# Nanobody design against a Rab-GAP TBC domain-containing protein

Target, a Rab-GAP TBC domain-containing protein from Protostomia: MMGLLSNMLKTKDIDIYEHLKSQELHPQYYSFRSLTLLLSQEFSLPDVLRIWDSVFLDEQRFNFLIKICCSMILIQREAILENDFASNVKLLQNYPRIDINVVITYAVSLA

Starting nanobody, numbered sequentially along the chain: QVQLQESGGGLVQPGGSLRLSCAASGTSFLSDVTGWYRQAPGKERELVASIVNSKVTNYAESVEGRFTISRDNVKNTLYLQMNSLKPEDTAMYYCRDYRRNSWGQGTQVTVSS

Modelled complex:
Amino acid sequence: MMGLLSNMLKTKDIDIYEHLKSQELHPQYYSFRSLTLLLSQEFSLPDVLRIWDSVFLDEQRFNFLIKICCSMILIQREAILENDFASNVKLLQNYPRIDINVVITYAVSLA
Amino acid sequence: QVQLQESGGGLVQPGGSLRLSCAASGTSFLSDVTGWYRQAPGKERELVASIVNSKVTNYAESVEGRFTISRDNVKNTLYLQMNSLKPEDTAMYYCRDYRRNSWGQGTQVTVSS
Repeated sequence: MMGLLSNMLKTKDIDIYEHLKSQELHPQYYSFRSLTLLLSQEFSLPDVLRIWDSVFLDEQRFNFLIKICCSMILIQREAILENDFASNVKLLQNYPRIDINVVITYAVSLA
Repeated sequence: QVQLQESGGGLVQPGGSLRLSCAASGTSFLSDVTGWYRQAPGKERELVASIVNSKVTNYAESVEGRFTISRDNVKNTLYLQMNSLKPEDTAMYYCRDYRRNSWGQGTQVTVSS
């Protein structure tokens, strides 16, 4: 699980990967929390928990979840490459407001 | 501070069409991740359509088949073609650039007989 997001970042954008690696920043520690908060804008908490249970039991849904998390990072490319460690932690912890469908559209475009 | 400018709104009868445009001001360029939102009186702002890399689109269910989002990279302009307009499409329409986290000022669309 932890290596899947990092490997996808490396494949899709080596500059972001190397920048975050040089900062010893591990985006997986923040991505699922940020995605959970994004989903809770549209679903009740019980429904979000059911979504997570379903995702962890299904390899294809889990791989798409990783693609969604990667897309959230890639969308912020310009800020990430300019920021120091502390600024990037804040950015990933307090991800800018976005509709999940925009993130999904971006994730589809990566295919 | 406003970086985006919408145009093309107006008053139109049910069943009519409008084409909205959004351009970045000055020498700025729209990014590859953009979309259209709308806000009707008394309602929250909602996503209408989004486009990534000028090709991959997403539409709200209420507008799918009637609206088309597109991008002209030469003119650096984002479009929303709105066909078969209904009174419930009446709203202020905004464009957004997600990489810049910026919004336009909005253009009013009113659909009424």

Nothing here is measured in a lab: every structure is modelled, and each effect is judged from the predicted interface.

## Round 1: D32A

D32A, in CDR1, is predicted to impair binding severely. The binder's D32 has no stable contact with the target, yet with alanine the model cannot place the nanobody reliably. The contacts do not explain this, and the change is dropped.

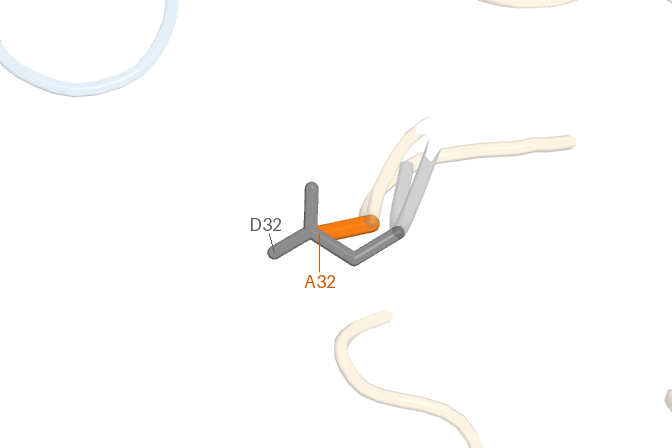
D32A overlaid on the earlier design's pose, with the old side chain gray, the new one orange, and no target residues (blue in close-ups) near enough to draw. In every panel, a dashed line is a polar contact in that particular model; the description keeps to bonds found in a majority of the models.

## Round 2: N53S

With N53S in CDR2, predicted binding stays about the same. Asparagine only grazes the target's S109, and the shorter serine makes no lasting contact. The position seems to contribute little, and N53 stays.

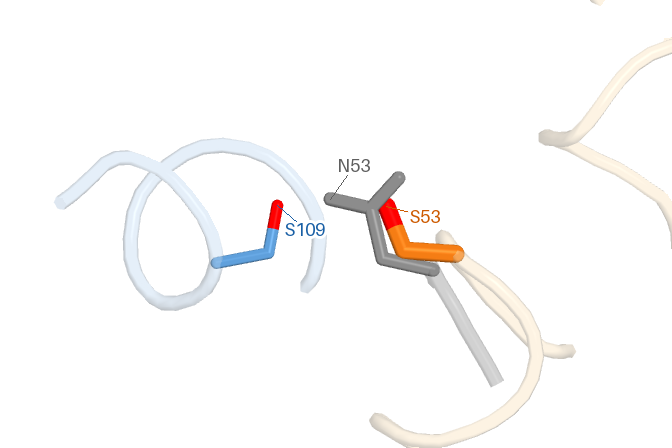
N53S beside the target's S109.

## Round 3: N58Y

N58Y, also in CDR2, is predicted to improve binding. Asparagine rests against the target's T105, whereas tyrosine packs against N101 on the same helix and hydrogen-bonds to it. A larger side chain offering both a flat ring and a polar group probably suits this polar stretch of helix. This variant becomes the best design so far.

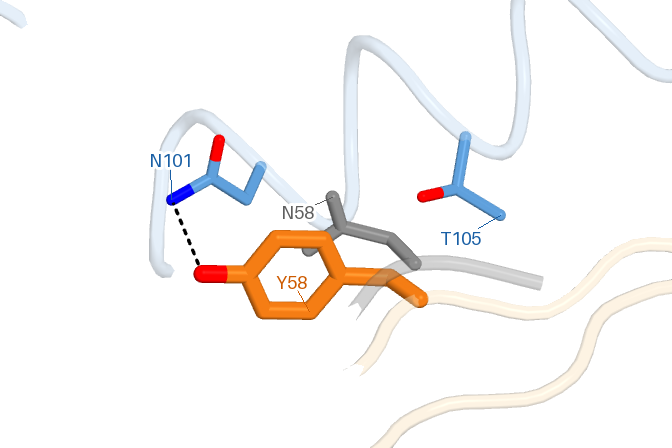
N58Y with the target's N101 and T105.

## Round 4: R99Q

R99Q, in CDR3, leaves predicted binding essentially unchanged. Arginine hydrogen-bonds to the target's L74 backbone and to Y106. Glutamine keeps the L74 bond and packs against I75, but loses the bond to Y106. Elsewhere, the binder's N53 gains a hydrogen bond to the target's S109, while the binder's R96 loses its bond to the backbone of the target's R97. These shifts may cancel out, and the change is not kept.

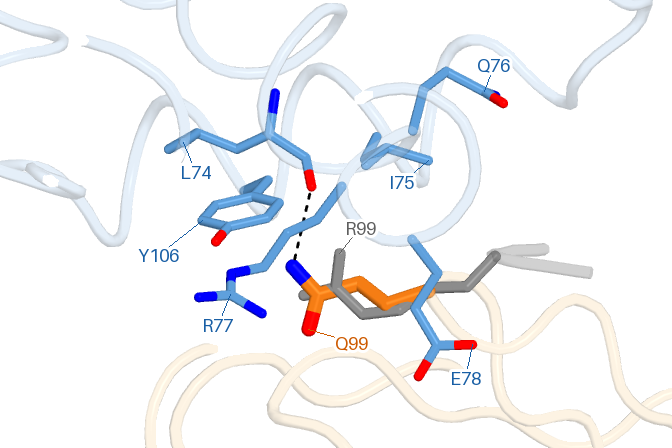
R99Q with the target's L74 through E78 and Y106.

## Round 5: V56L

The CDR2 change V56L is predicted to impair binding. Valine sits against the target's T105, V108 and S109. Leucine keeps V108 and S109 but leaves T105, and the binder's nearby V52 loses touch with S109. The longer side chain may hold CDR2 slightly off the helix, so valine stays.

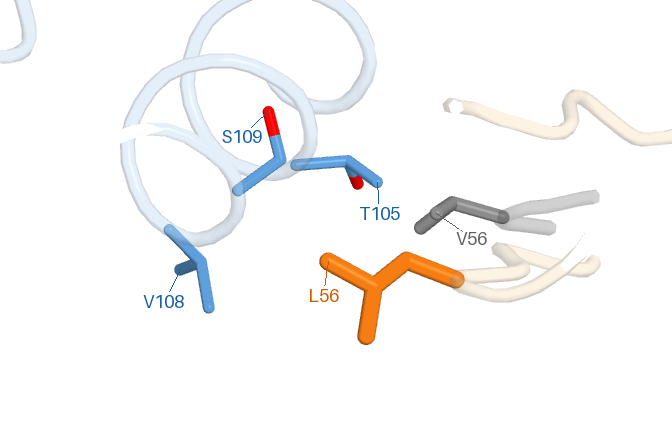
V56L with the target's T105, V108 and S109.

## Round 6: R99N

R99N is predicted to impair binding. Arginine's hydrogen bonds to the target's L74 backbone and Y106 disappear, and asparagine merely brushes the stretch from L74 to A79. It carries the same amide as glutamine but is one carbon shorter, which suggests that reaching the backbone matters more here than charge. The change is discarded.

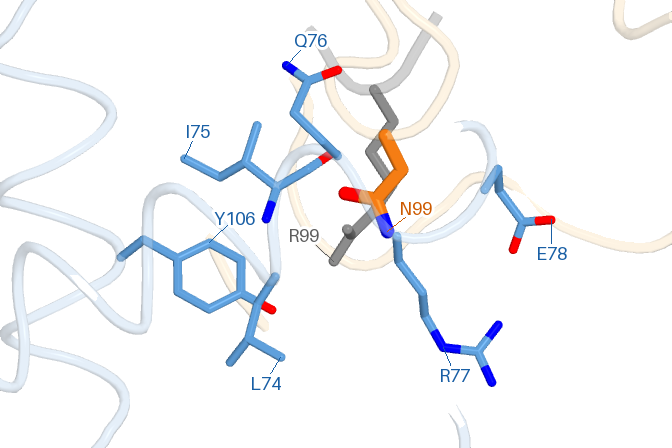
R99N with the target's L74 through E78 and Y106.

## Round 7: Y98F

Y98F, in CDR3, is predicted to improve binding. Both rings pack against the target's I98 and V102, so the contacts alone do not explain the gain. Plausibly, this hydrophobic patch prefers a ring without a hydroxyl, since burying an unpaired polar group is costly. The best design so far now carries N58Y/Y98F.

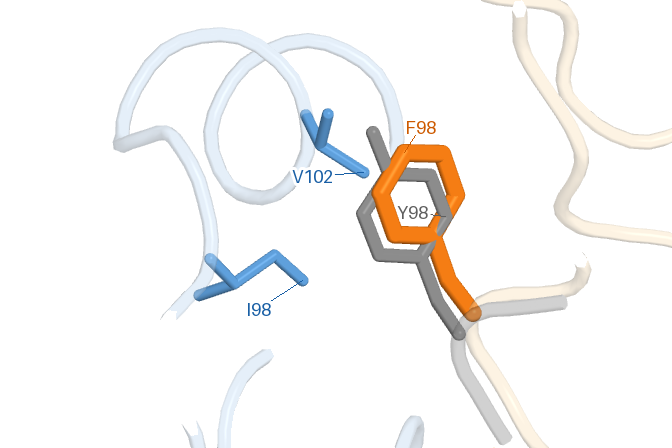
Y98F with the target's I98 and V102.

## Round 8: R99Q

On the new background, R99Q again makes little difference to predicted binding. Arginine hydrogen-bonds to the target's Y106 and the backbone of L74 and I75. Glutamine keeps the L74 and Y106 bonds and packs against I75.

The binder's N53 again gains a bond to the target's S109. However, the binder's Y37 stops packing on the target's D99, its R96 releases the R97 backbone, and its R100 loses a salt bridge with E78. With no net gain, R99 stays.

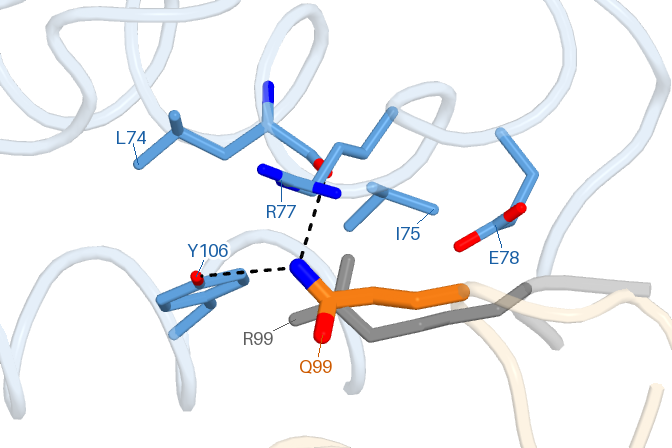
R99Q with the target's L74, I75, R77, E78 and Y106.

## Round 9: R99Q/R100F

Together, the CDR3 changes R99Q/R100F are predicted to improve binding. Q99 holds the target's L74 backbone and packs against I75, giving up arginine's bonds to I75 and Y106. F100 lies against the target's E78, where R100 formed a salt bridge. The binder's Y37 loses its hydrogen bond and packing with the target's D99, and the binder's R96 loses its bond to the R97 backbone.

R99Q alone was neutral on this background, so the gain appears to come from R100F, at least alongside Q99. The ring may cover the nonpolar stem of E78, and an exposed salt bridge is often worth little. Both changes join the best design so far.

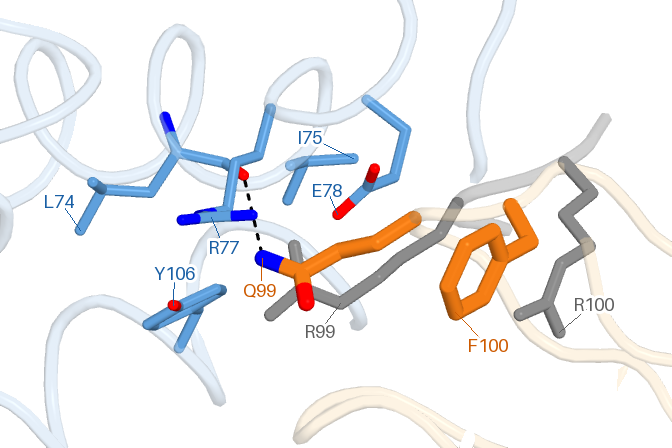
R99Q/R100F with the target's L74, I75, R77, E78 and Y106.

## Round 10: V56L

Repeated on this design, V56L is predicted to impair binding severely. Valine packs against the target's T105, V108 and S109, while the leucine variant has no dependable pose to inspect. A poor fit for the longer side chain would agree with round 5, though it does not explain the larger penalty. V56 stays.

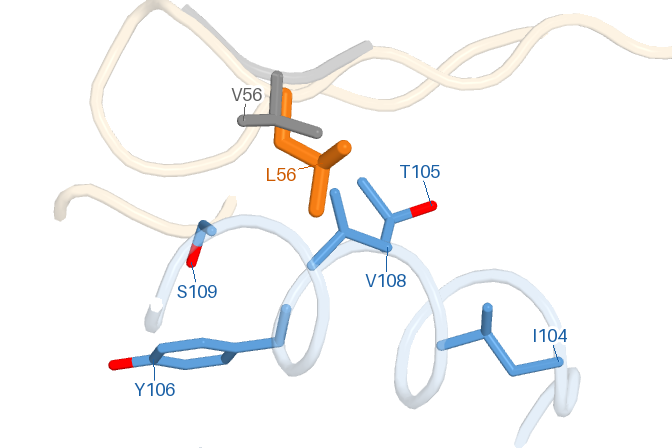
V56L overlaid on the earlier design's pose, with the target's I104, T105, Y106, V108 and S109.

## Round 11: V56L/Y58T

A large loss of binding is predicted for V56L/Y58T. In the best design so far, V56 lies on the target helix, and Y58 hydrogen-bonds to the target's N101 and packs against N101 and T105. The variant cannot be placed with confidence. Since V56L alone has that effect, this round says little about Y58T, except that it offers no rescue. Neither change is kept.

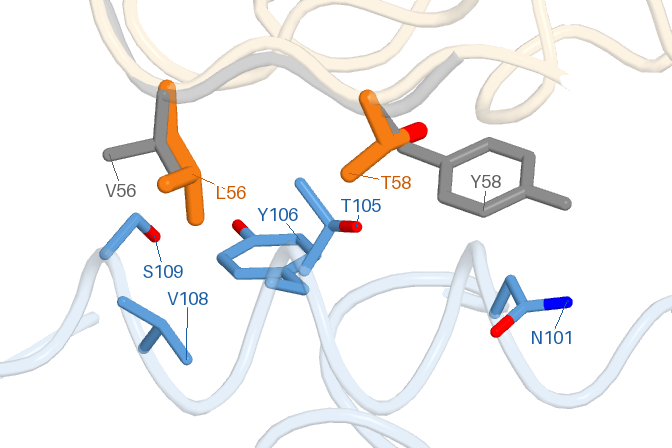
V56L/Y58T overlaid on the earlier design's pose, with the target's N101, T105, Y106, V108 and S109.

## Round 12: D32A

This time D32A leaves predicted binding about the same. Neither aspartate nor alanine contacts the target consistently. The contrast with round 1 suggests that the effect depends on the rest of the binder, perhaps because the interface is now better anchored elsewhere. D32 is retained.

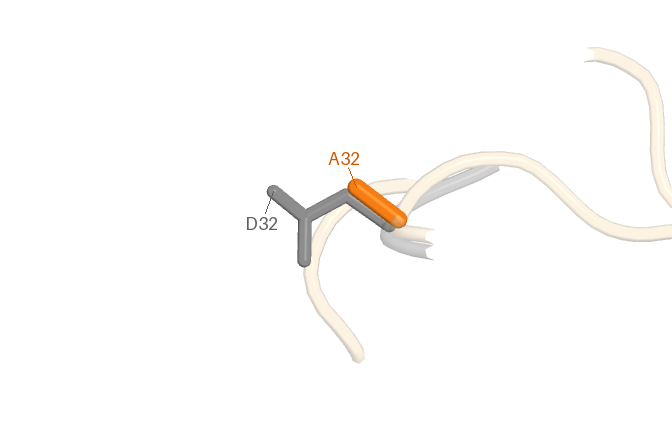
D32A, with no target residue near enough to draw.

## Round 13: V56L/F100R

V56L/F100R is predicted to impair binding. L56 again touches the target's V108 and S109 but misses T105. The restored R100 packs against the target's E78, as phenylalanine did, without recovering the salt bridge, and the binder's Q99 gains a hydrogen bond to Y106. Earlier rounds suggest that either change could contribute, although the loss is milder than with V56L alone in round 10, for reasons the contacts leave unclear. Both are dropped.

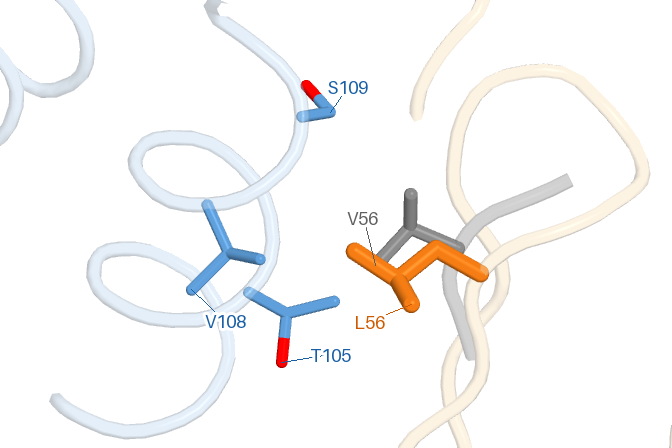
V56L with the target's T105, V108 and S109.

## Round 14: V33F/Q99I

V33F/Q99I, spanning CDR1 and CDR3, is predicted to impair binding severely. Beforehand, V33 packs against the target's Y106, and Q99 bonds to the L74 backbone and rests on I75. Afterwards, no reliable pose emerges. Phenylalanine may crowd Y106, and isoleucine's side chain cannot form hydrogen bonds, but neither change is tried alone, so the cause stays open. Neither is carried forward.

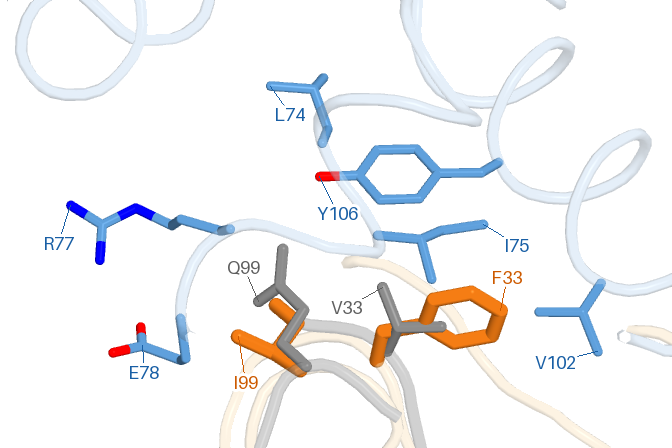
V33F/Q99I overlaid on the earlier design's pose, with the target's L74, I75, R77, E78, V102 and Y106.

## Round 15: Y58T

On its own, Y58T is predicted to impair binding. Threonine still touches the target's N101, but loses tyrosine's hydrogen bond to it and the packing on T105. Like the original asparagine, it seems too short to engage both turns of the helix. Y58 stays.

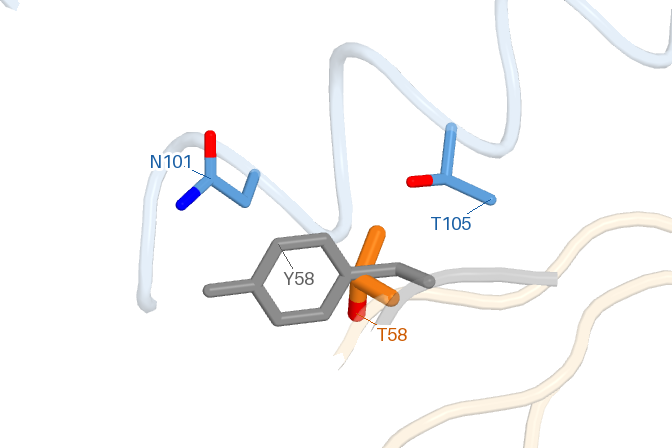
Y58T with the target's N101 and T105.

## Round 16: V52T

The CDR2 change V52T is predicted to improve binding. Threonine has nearly the shape of valine and packs against the same target residues, T105, Y106 and S109. Its hydroxyl may suit these hydroxyl-bearing neighbours, although it makes no hydrogen bond to them in the model. The binder's D32 also now packs against and hydrogen-bonds to the target's Y106, so part of the gain may be indirect. The change is kept.

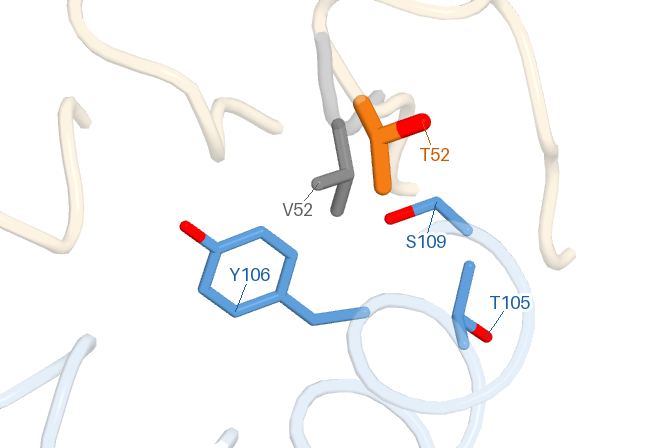
V52T with the target's T105, Y106 and S109.

## The final design

The best design overall carries V52T/N58Y/Y98F/R99Q/R100F. It is predicted to bind far better than the starting nanobody, and its interface is modelled with confidence.

Final sequence: QVQLQESGGGLVQPGGSLRLSCAASGTSFLSDVTGWYRQAPGKERELVASITNSKVTYYAESVEGRFTISRDNVKNTLYLQMNSLKPEDTAMYYCRDFQFNSWGQGTQVTVSS

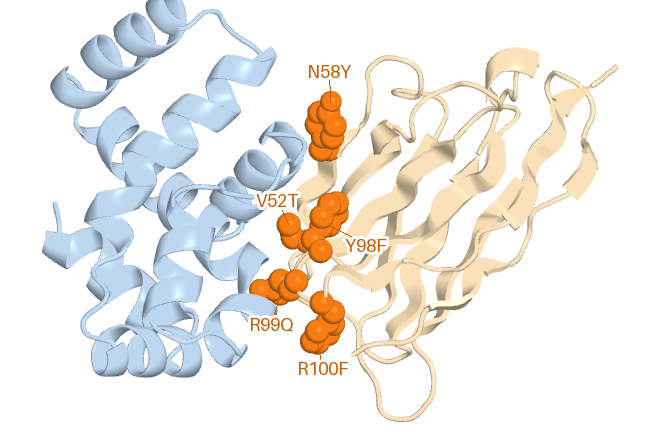
The final complex, with the target pale blue, the binder pale orange and the side chains that differ from the start as orange spheres.

## What this target wants from a binder

The predictions favor close packing along the target helix from N101 to S109. In CDR2, that means compact, branched side chains at 52 (threonine) and 56 (valine), and a tyrosine at 58 that spans N101 and T105 and hydrogen-bonds to N101. The binder's D32 and V33 meet the target's Y106, while framework L47 covers the target's D99 and V102.

In CDR3, they favor a plain aromatic ring at 98, against the target's I98 and V102. Position 99 does best with a hydrogen-bond donor long enough to reach the L74 backbone, such as glutamine or arginine. Alongside Q99, phenylalanine is preferred to arginine at 100, although it is not among the final model's contacts.

The predictions argue against leucine at 56, short side chains at 58, asparagine at 99 and the V33F/Q99I pair. They also call for care with residues that seem idle: replacing the binder's D32 is very costly on one background and harmless on another, and in the final model D32 joins the interface.